# Antibody Fv variants against a YgjP-like metallopeptidase domain-containing protein

The binder covers a largely helical surface of its target, a YgjP-like metallopeptidase domain-containing protein. Acidic and hydrophobic side chains mingle along these helices, beside a loop bearing lysines and a tryptophan.

Target sequence: MITTEEFKKEVWRLAYKVGVEPKEIHIRKMKNKWASCSAKGRLTFDSSILSESTETRFEIIIHELLHLKYPNHGKMFKRLLDAYLRNEIDIMMK

Starting Fv: VH: EVQLVQSGAEVKKPGSSVKVSCKASGGSFNKDYYSWVRQAPGQGLEWMGVISPYFGSTNYAQKFQGRVTITADESTSTAYMELSSLRSEDTAVYYCARSLSVLLTIKYWGQGTLVTVSS VL: NFMLTQPHSVSESPGKTVTISCTRSSGSITRSYVQWYQQRPGSAPTTVIYENNKRLSGVPDRFSGSIDSSSNSASLTISGLKTEDEADYYCQSGDLSTRDVVFGGGTKLTVL

Here is the predicted structure of the unmutated complex.
């Protein structure tokens, strides 16, 4: 389990790697979602994410960050998600 | 307590399709990954593909690309695998398997579904 | 694209220790987690070891997993062998970038 502050630092670190700049990062209880991205660039994450595994947090964060550039789950979105995620998991494991 | 309960055995003709179901109970269906793994008689385990119900994304083994379709129904907590253009070498036990993360570390297995493809 | 190679069979007496190897053909074994599954005849596989060396809840501590980066292999070690350990054992690893899952060919353990 990580703190809210640790999670937000993780989001900002990944945002710099992806090359995007969220306007705001919020953590609150959400129904049936891990995360959402507003049209204005506000990212909101379900509070249960703080108790998830590191790799699950990476996938959810990178997925939402990519929506700041790519609104749809096209072929490019999937390739980029897998590439960024692979890089972070390689670092985590070494 | 996590359980995966699969649909019953099927006997199919060559050229037809089969759709196997895997109902998950316990835990969060939407947050997990569901793989399909088959085992021909006397053979080893062979991965077919995976779905993430939350992201709606799928990945298929190259061997099955074009013949397999994996889907999920969140409202019933059920994953499905459909294999088309069946041949005799598709005779196998088909397992669903549950992983808790993108690393596809399988923790839980279904009981298996025998699919027999015979003339 | 890699393979996981396991011995076809191993055997050992009750009370003894056996080690089953799982060697990766290309790329480093340390770049992904290795799992181990037990399959008794006529039954579905069950997970014994996940994430290299973690036991699933309910798995006896006489089962252990390890990684050897110098030989590019993983190992399942079963100490204090019991006759109920007689089964097929599969290692598994993956390629995260393609989300592929790779199984070893399986090892038949006979407890004499």
């Amino acid at each position: 389990m990580i703190t809210t502050e640790e999670f937000k630092k993780e989001v900002w670190r990944l945002a710099y790697k992806v090359g995007v700049e969220p306007k705001e990062i919020h953590i609150r209880k959400m129904k049936n979602k891990w995360a959402s991205c507003s049209a204005k660039g506000r990212l909101t994450f379900d509070s249960s994410i703080l108790s998830e595994s590191t790799e699950t947090r990476f996938e959810i964060i990178i997925h939402e960050l990519l929506h700041l550039k790519y609104p749809n789950h096209g072929k490019m979105f999937k390739r980029l998600l897998d590439a960024y995620l692979r890089n972070e998991i390689d670092i985590m494991m070494k | 307590e996590v359980q995966l309960v699969q649909s019953g055995a099927e006997v199919k003709k060559p050229g037809s399709s089969v759709k196997v179901s895997c109902k998950a109970s316990g835990g969060s269906f939407n947050k997990d990954y569901y793989s399909w793994v088959r085992q021909a008689p006397g053979q080893g385990l062979e991965w077919m593909g995976v779905i993430s119900p939350y992201f709606g994304s799928t990945n298929y083994a190259q061997k099955f690309q074009g013949r397999v379709t994996i889907t999920a129904d969140e409202s019933t907590s059920t994953a499905y695998m459909e294999l088309s253009s069946l041949r005799s070498e598709d005779t196998a036990v088909y397992y669903c398997a549950r992983s808790l993360s993108v690393l596809l570390t399988i923790k839980y297995w279904g009981q298996g579904t025998l699919v027999t493809v015979s003339s | 694209n890699f393979m996981l190679t396991q011995p076809h069979s191993v055997s050992e007496s009750p009370g003894k220790t056996v080690t089953i190897s799982c060697t990766r053909s290309s790329g480093s074994i340390t770049r992904s987690y290795v799992q181990w599954y037990q399959q008794r005849p006529g039954s579905a596989p069950t997970t014994v070891i996940y994430e290299n060396n973690k036991r699933l809840s309910g798995v006896p501590d006489r089962f252990s997993g390890s990684i050897d980066s110098s030989s590019n292999s993983a190992s399942l070690t079963i100490s204090g062998l019991k006759t109920e350990d007689e089964a097929d054992y599969y290692c598994q690893s993956g390629d995260l970038s393609t989300r592929d899952v790779v199984f070893g060919g399986g090892t038949k353990l006979t407890v004499l």

All structures are predicted, and every change in binding is computed from them rather than measured. The prefixes H: and L: mark the binder's heavy and light chains, and unprefixed residues belong to the target. Numbering is sequential along each chain.

## Mutant 1

The predicted affinity conferred by L:R31H, L:S32A and L:D95E trails that of the starting design. In CDR-L1, histidine gives up the salt bridge from L:Arg31 to Asp90, while L:Ala32 only grazes Met93, as serine does. In CDR-L3, the longer L:Glu95 gains a salt bridge to Arg86. The contacts do not single out a cause.

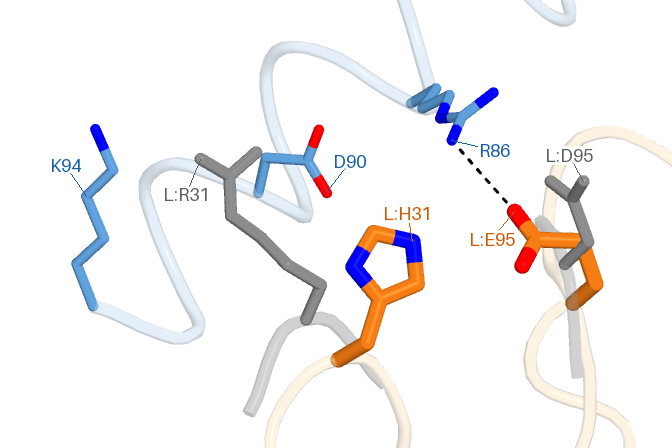
L:R31H and L:D95E with Arg86, Asp90 and Lys94; old side chains are gray, new ones orange and target residues blue. Only one of the repeated predictions is pictured each time, with dashes for its possible hydrogen bonds; a bond that most other predictions lack is treated as absent in the text.

## Mutant 2

For binding to the target, H:G56D with H:L100R is predicted to be beneficial. In CDR-H3, leucine merely brushes Thr56, whereas arginine lies against Trp34 and forms a salt bridge with Glu52. H:Asp56 in CDR-H2 adds faint contacts with His73 and Lys78. Better charge pairing may explain the gain, and both mutations are kept.

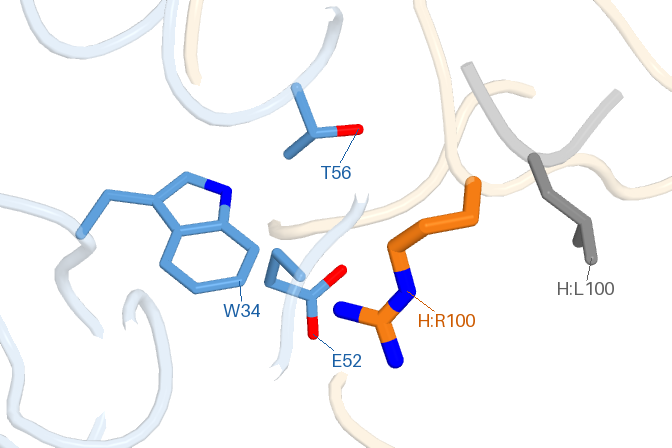
H:L100R with Trp34, Glu52 and Thr56.

## Mutant 3

With H:D32Y and H:Y54F in the binder, computed binding improves. Without the hydroxyl, H:Phe54 in CDR-H2 loses hydrogen bonds to the Trp34 and Ala35 backbone, but its packing extends from Lys33 and Trp34 to Ala35 and His63. Neither H:Asp32 nor H:Tyr32 makes a lasting contact. Both mutations are carried forward, their separate effects unresolved.

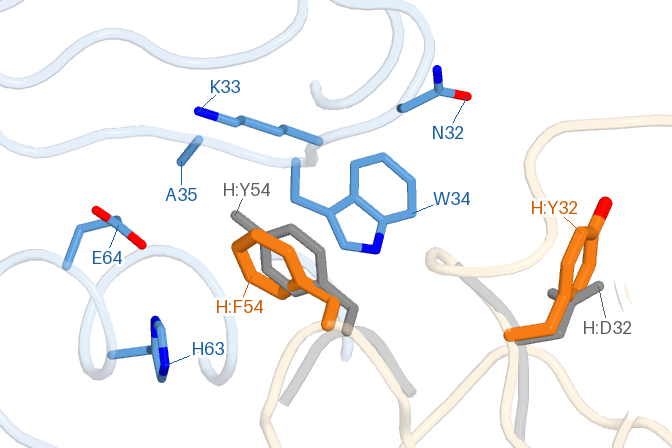
H:Y54F and H:D32Y with Lys33, Trp34, Ala35 and His63.

## Mutant 4

The binder bearing H:F54V and H:F55L is predicted to stick to the target far worse than the best design so far. H:Val54 loses the packing on Lys33, Trp34 and Ala35. H:Leu55 keeps His63 but exchanges Glu59 and Ile60 for Leu81. Smaller aliphatic side chains probably fill this site less well than two rings.

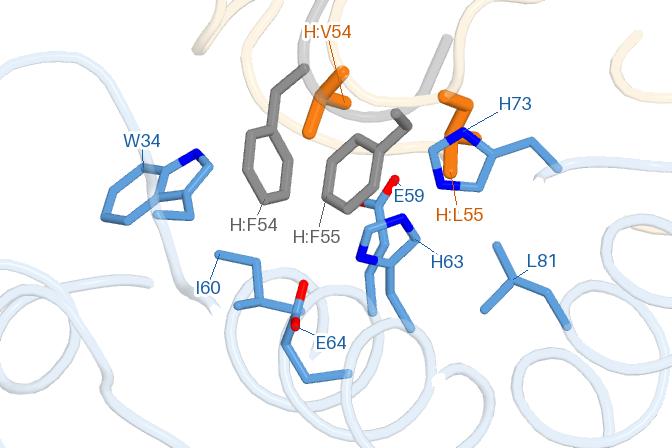
H:F54V and H:F55L with Trp34, Glu59, Ile60, His63 and Leu81.

## Mutant 5

The modelled affinity conferred by H:F55W and L:R31K falls far below that of the best design so far. Tryptophan retains phenylalanine's partners and adds a hydrogen bond to Glu59, but neighbouring H:Phe54 loses its packing on Ala35 and His63, suggesting crowding. L:Lys31, like arginine in this model, only skims Asp90 and Met93.

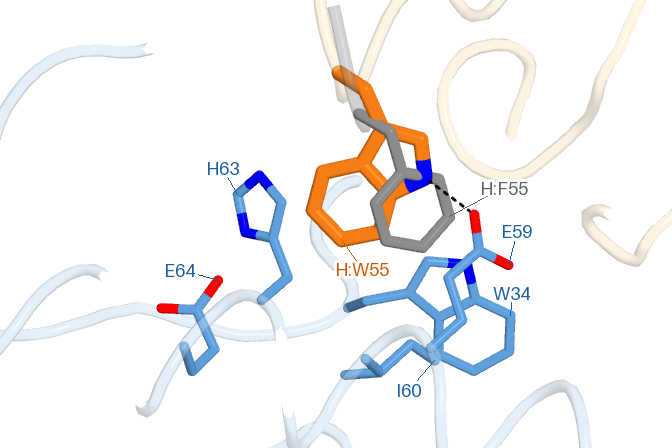
H:F55W with Glu59, Ile60 and His63.

## Mutant 6

For predicted binding, H:R100Y with H:L103R is strongly detrimental. H:Tyr100 forfeits both the Glu52 salt bridge and the Trp34 packing. H:Arg103 forms a salt bridge with Glu55 in place of leucine's packing against Glu55 and Ile89. One new ion pair apparently cannot repay these CDR-H3 losses.

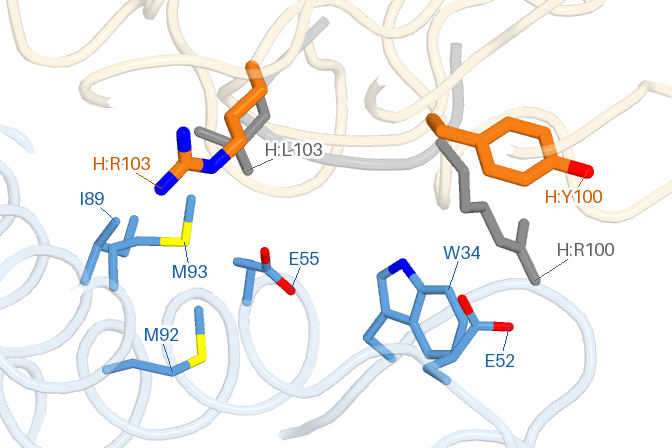
H:R100Y and H:L103R with Trp34, Glu52, Glu55 and Ile89.

## Mutant 7

With H:S101K in the binder, computed binding worsens sharply. This CDR-H3 serine sits against Glu55, whereas lysine makes only glancing contact with Ser53, Glu55 and Thr56. CDR-H2 also loses contacts with Lys33 and His73. Despite the acidic neighbour, fit seems to matter more here than positive charge.

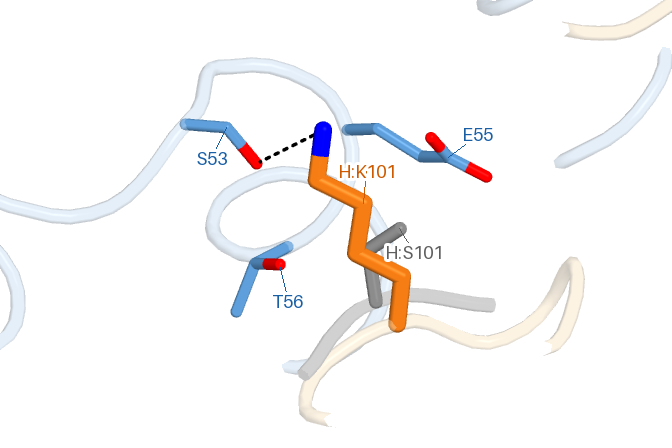
H:S101K with Ser53, Glu55 and Thr56.

## Mutant 8

The binder bearing H:Y33K is expected to hold the target more tightly than the best design so far. In CDR-H1, tyrosine's hydrogen bond to Glu59 becomes a salt bridge, which plausibly suits the carboxylate better. Nearby, H:Arg100 gains packing on Glu52, and H:Ser101 a hydrogen bond to Glu55. The mutation is kept.

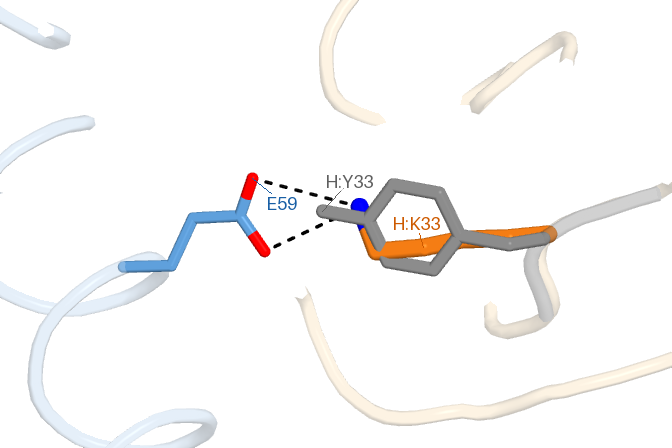
H:Y33K with Glu59.

## Mutant 9

The predicted affinity conferred by H:T105S and L:R99K roughly equals that of the best design so far. In CDR-L3, arginine bridges to Glu59 and Asp82, but lysine to Asp82 alone, a loss perhaps tolerated because H:Lys33 also pairs with Glu59. Neither H:Thr105 nor H:Ser105 steadily touches the target. Neither mutation is retained.

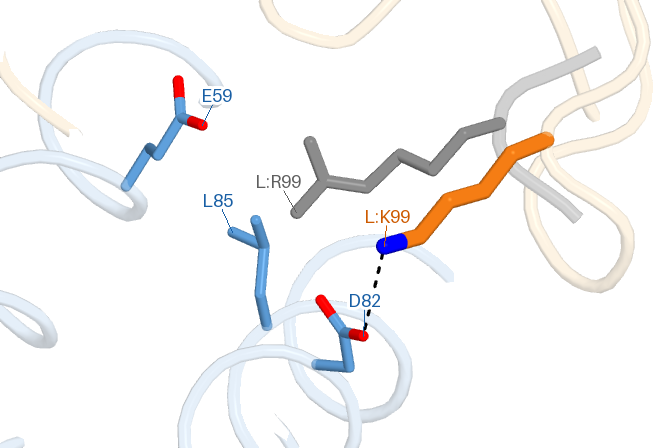
L:R99K with Glu59, Asp82 and Leu85.

## Mutant 10

For modelled binding, H:F29L with H:F55S is detrimental. The CDR-H1 backbone hydrogen bond from H:Phe29 to Asn32 disappears. H:Ser55 offers only light contacts where the ring rests on Glu59, Ile60 and His63. H:Phe54 picks up Ile60 but loses Ala35, probably leaving the site underfilled.

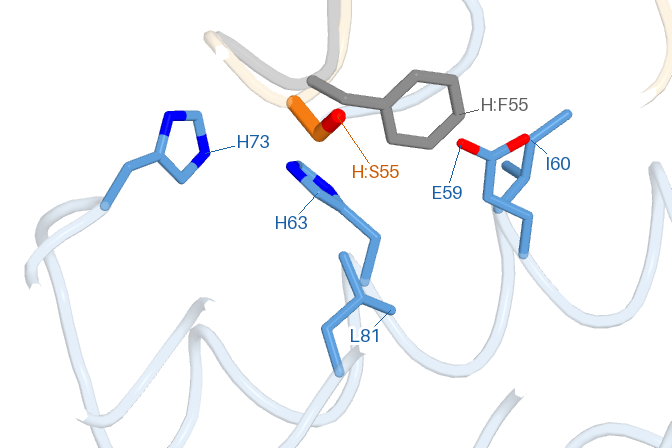
H:F55S with Glu59, Ile60 and His63.

## Mutant 11

With H:N30Y and H:L103K in the binder, predicted binding worsens greatly. H:Tyr30 extends asparagine's contact with Asn32 to Lys33, but its CDR-H1 neighbours lose hydrogen bonds to the target backbone at Met30 and Lys31. H:Lys103 lies against Ile89 rather than Glu55. Either disturbance could be responsible.

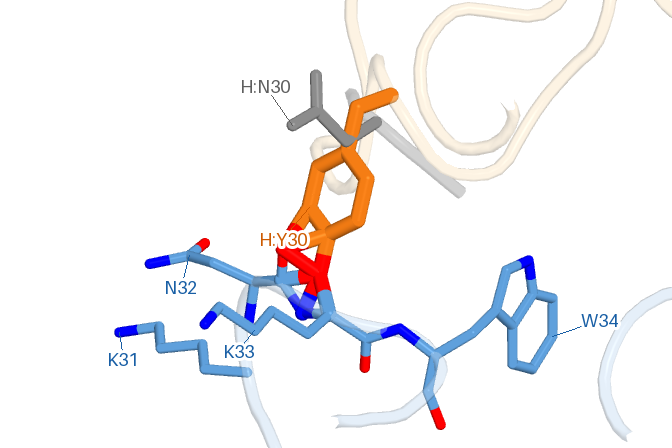
H:N30Y with Lys31, Asn32 and Lys33.

## Mutant 12

The binder bearing H:F29Y is predicted to stick about as well as the best design so far. The residue's backbone hydrogen bond to Asn32 is lost, as is the packing of H:Lys31 on Asp46, so both appear dispensable. Phenylalanine stays.

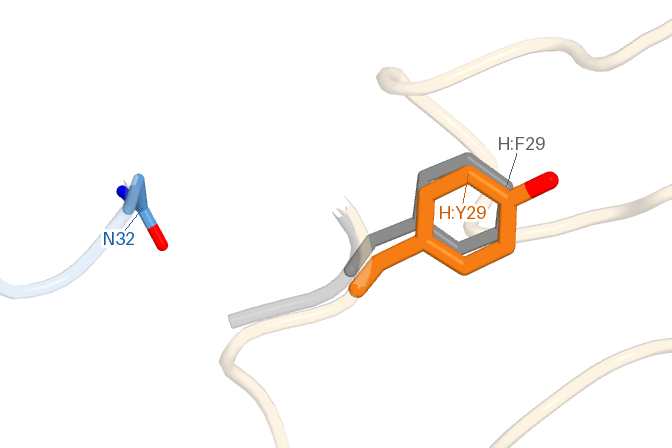
H:F29Y with Asn32.

## Mutant 13

The computed affinity conferred by H:S28F, H:F54L and H:F55M lags far behind that of the best design so far. H:Phe28 trades a hydrogen bond to the target's Lys31 backbone for packing on Asn32 and Lys33. H:Leu54 retains only marginal contacts, and H:Met55 exchanges Glu59 and Ile60 for Leu81. Hydrophobicity alone again seems insufficient in CDR-H2.

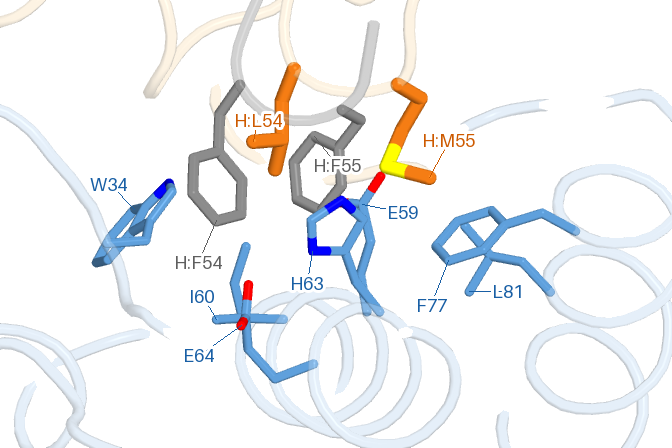
H:F54L and H:F55M with Trp34, Glu59, Ile60, His63 and Leu81.

## Mutant 14

For predicted binding, H:F54Y is about neutral. Tyrosine keeps Lys33 and Trp34, replacing the packing on Ala35 and His63 with hydrogen bonds to the Ala35 backbone and Glu64. The exchange appears even, which cautions against crediting H:Y54F alone for mutant 3. Phenylalanine is retained.

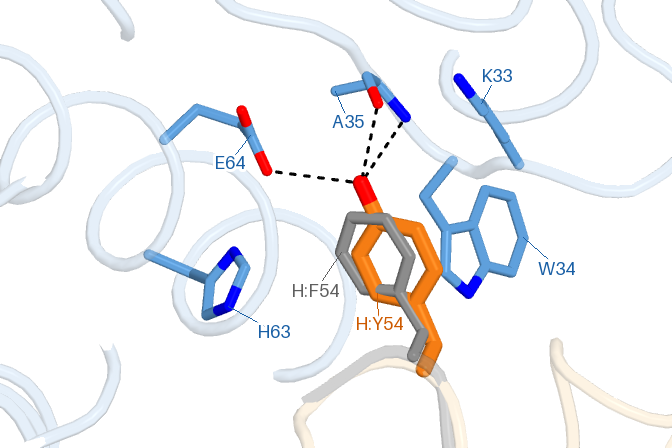
H:F54Y with Lys33, Trp34, Ala35, His63 and Glu64.

## Mutant 15

With H:F54H in the binder, modelled binding holds roughly steady. Histidine loses His63 but still rests against Lys33, Trp34 and Ala35, adding a hydrogen bond to the Trp34 backbone. A flat aromatic ring seems to be the shared requirement. The mutation is not carried forward.

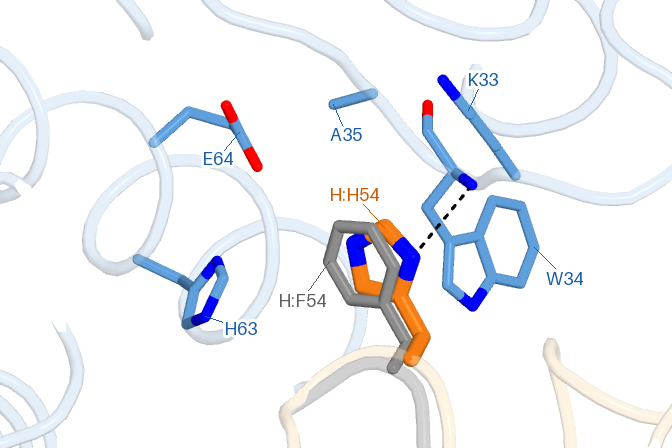
H:F54H with Lys33, Trp34, Ala35 and His63.

## Mutant 16

The binder bearing H:S101T and L:Y33A is expected to stick less well than the best design so far. Threonine loses serine's hydrogen bond to Glu55, perhaps because of its added methyl group, and L:Ala33 removes the CDR-L1 ring that covers Met93. Either loss may contribute.

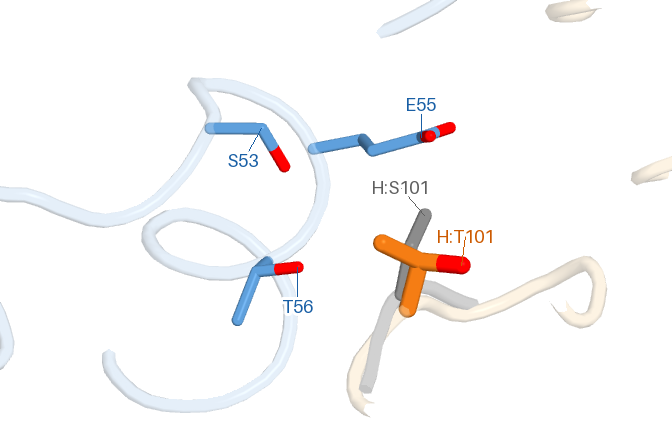
H:S101T with Ser53, Glu55 and Thr56.

## Mutant 17

The predicted affinity conferred by H:Y32D, L:R31S and L:G94Y exceeds that of the best design so far. L:Ser31 surrenders the Asp90 salt bridge and only grazes Met93, while the other two positions lack stable contacts before and after. These local changes do not explain the gain, although H:Arg100 adds packing on Thr56 and H:Leu103 on Ile89. All three mutations are kept.

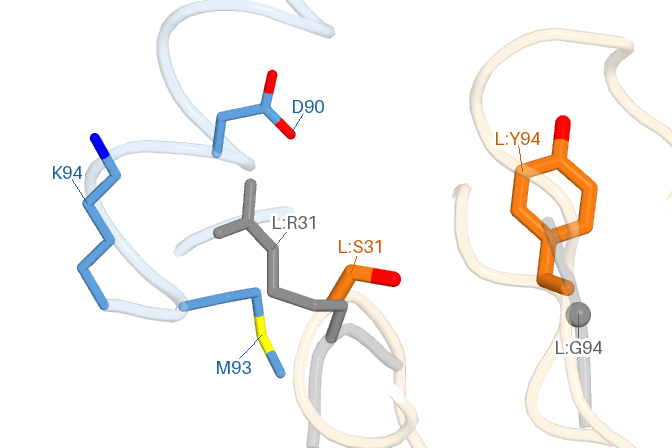
L:R31S and L:G94Y with Asp90, Met93 and Lys94.

## Mutant 18

For computed binding, the combination of H:S28D, H:F55L and H:S101Y is strongly detrimental. H:Asp28 shifts a hydrogen bond along the target backbone from Lys31 to Asn32. H:Leu55 loses Trp34 and Ile60, and H:Tyr101 leaves Glu55 for Ser53. The result is consistent with a preference for H:Phe55 and the compact H:Ser101.

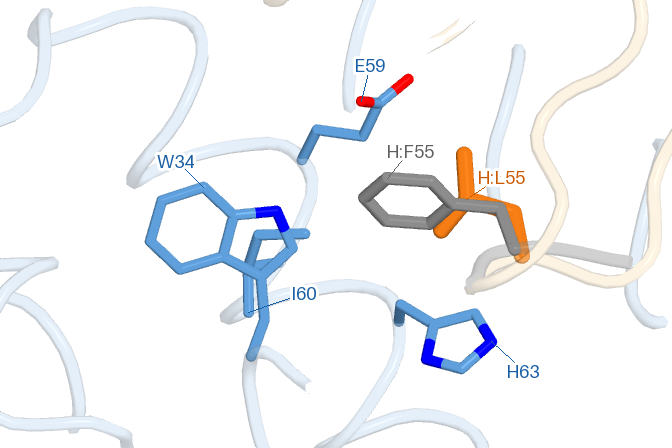
H:F55L with Trp34, Glu59, Ile60 and His63.

## What the target wants from a binder

Mutant 17 is the best design overall, with a confidently modelled interface and predicted binding far better than at the start. Its net mutations are H:Y33K, H:Y54F, H:G56D, H:L100R, L:R31S and L:G94Y.

Final Fv: VH: EVQLVQSGAEVKKPGSSVKVSCKASGGSFNKDKYSWVRQAPGQGLEWMGVISPFFDSTNYAQKFQGRVTITADESTSTAYMELSSLRSEDTAVYYCARSRSVLLTIKYWGQGTLVTVSS VL: NFMLTQPHSVSESPGKTVTISCTRSSGSITSSYVQWYQQRPGSAPTTVIYENNKRLSGVPDRFSGSIDSSSNSASLTISGLKTEDEADYYCQSYDLSTRDVVFGGGTKLTVL

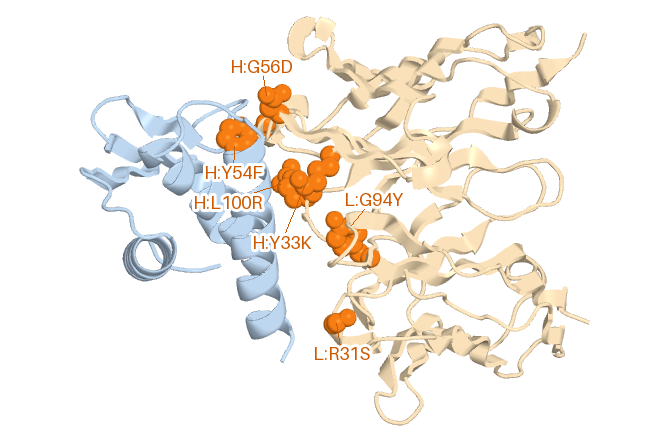
The final complex, with the target pale blue, the binder pale orange and side chains that differ from the start as orange spheres.

The predictions favor an aromatic pair in CDR-H2 against Trp34, Ile60 and His63. Phenylalanine, tyrosine or histidine serves at H:54, whereas every mutant replacing H:Phe55 fares worse, though always with accompanying mutations.

Around this core, they favor positive side chains that reach target carboxylates: H:Lys33 to Glu59, H:Arg100 to Glu52, and arginine or lysine at L:99 to Asp82. H:Lys31 contacts the Trp34 loop, the small H:Ser101 fits against Glu55, and H:Val102, H:Leu103, L:Leu96 and L:Tyr33 cover the hydrophobic strip of Leu85, Ile89 and Met93.

They disfavor non-aromatic replacements of the CDR-H2 pair, extra bulk at H:55 or H:101 and, on the evidence of combined mutations, positive charge at H:103. Even on this acidic surface, a cation appears to help only where it preserves the surrounding packing.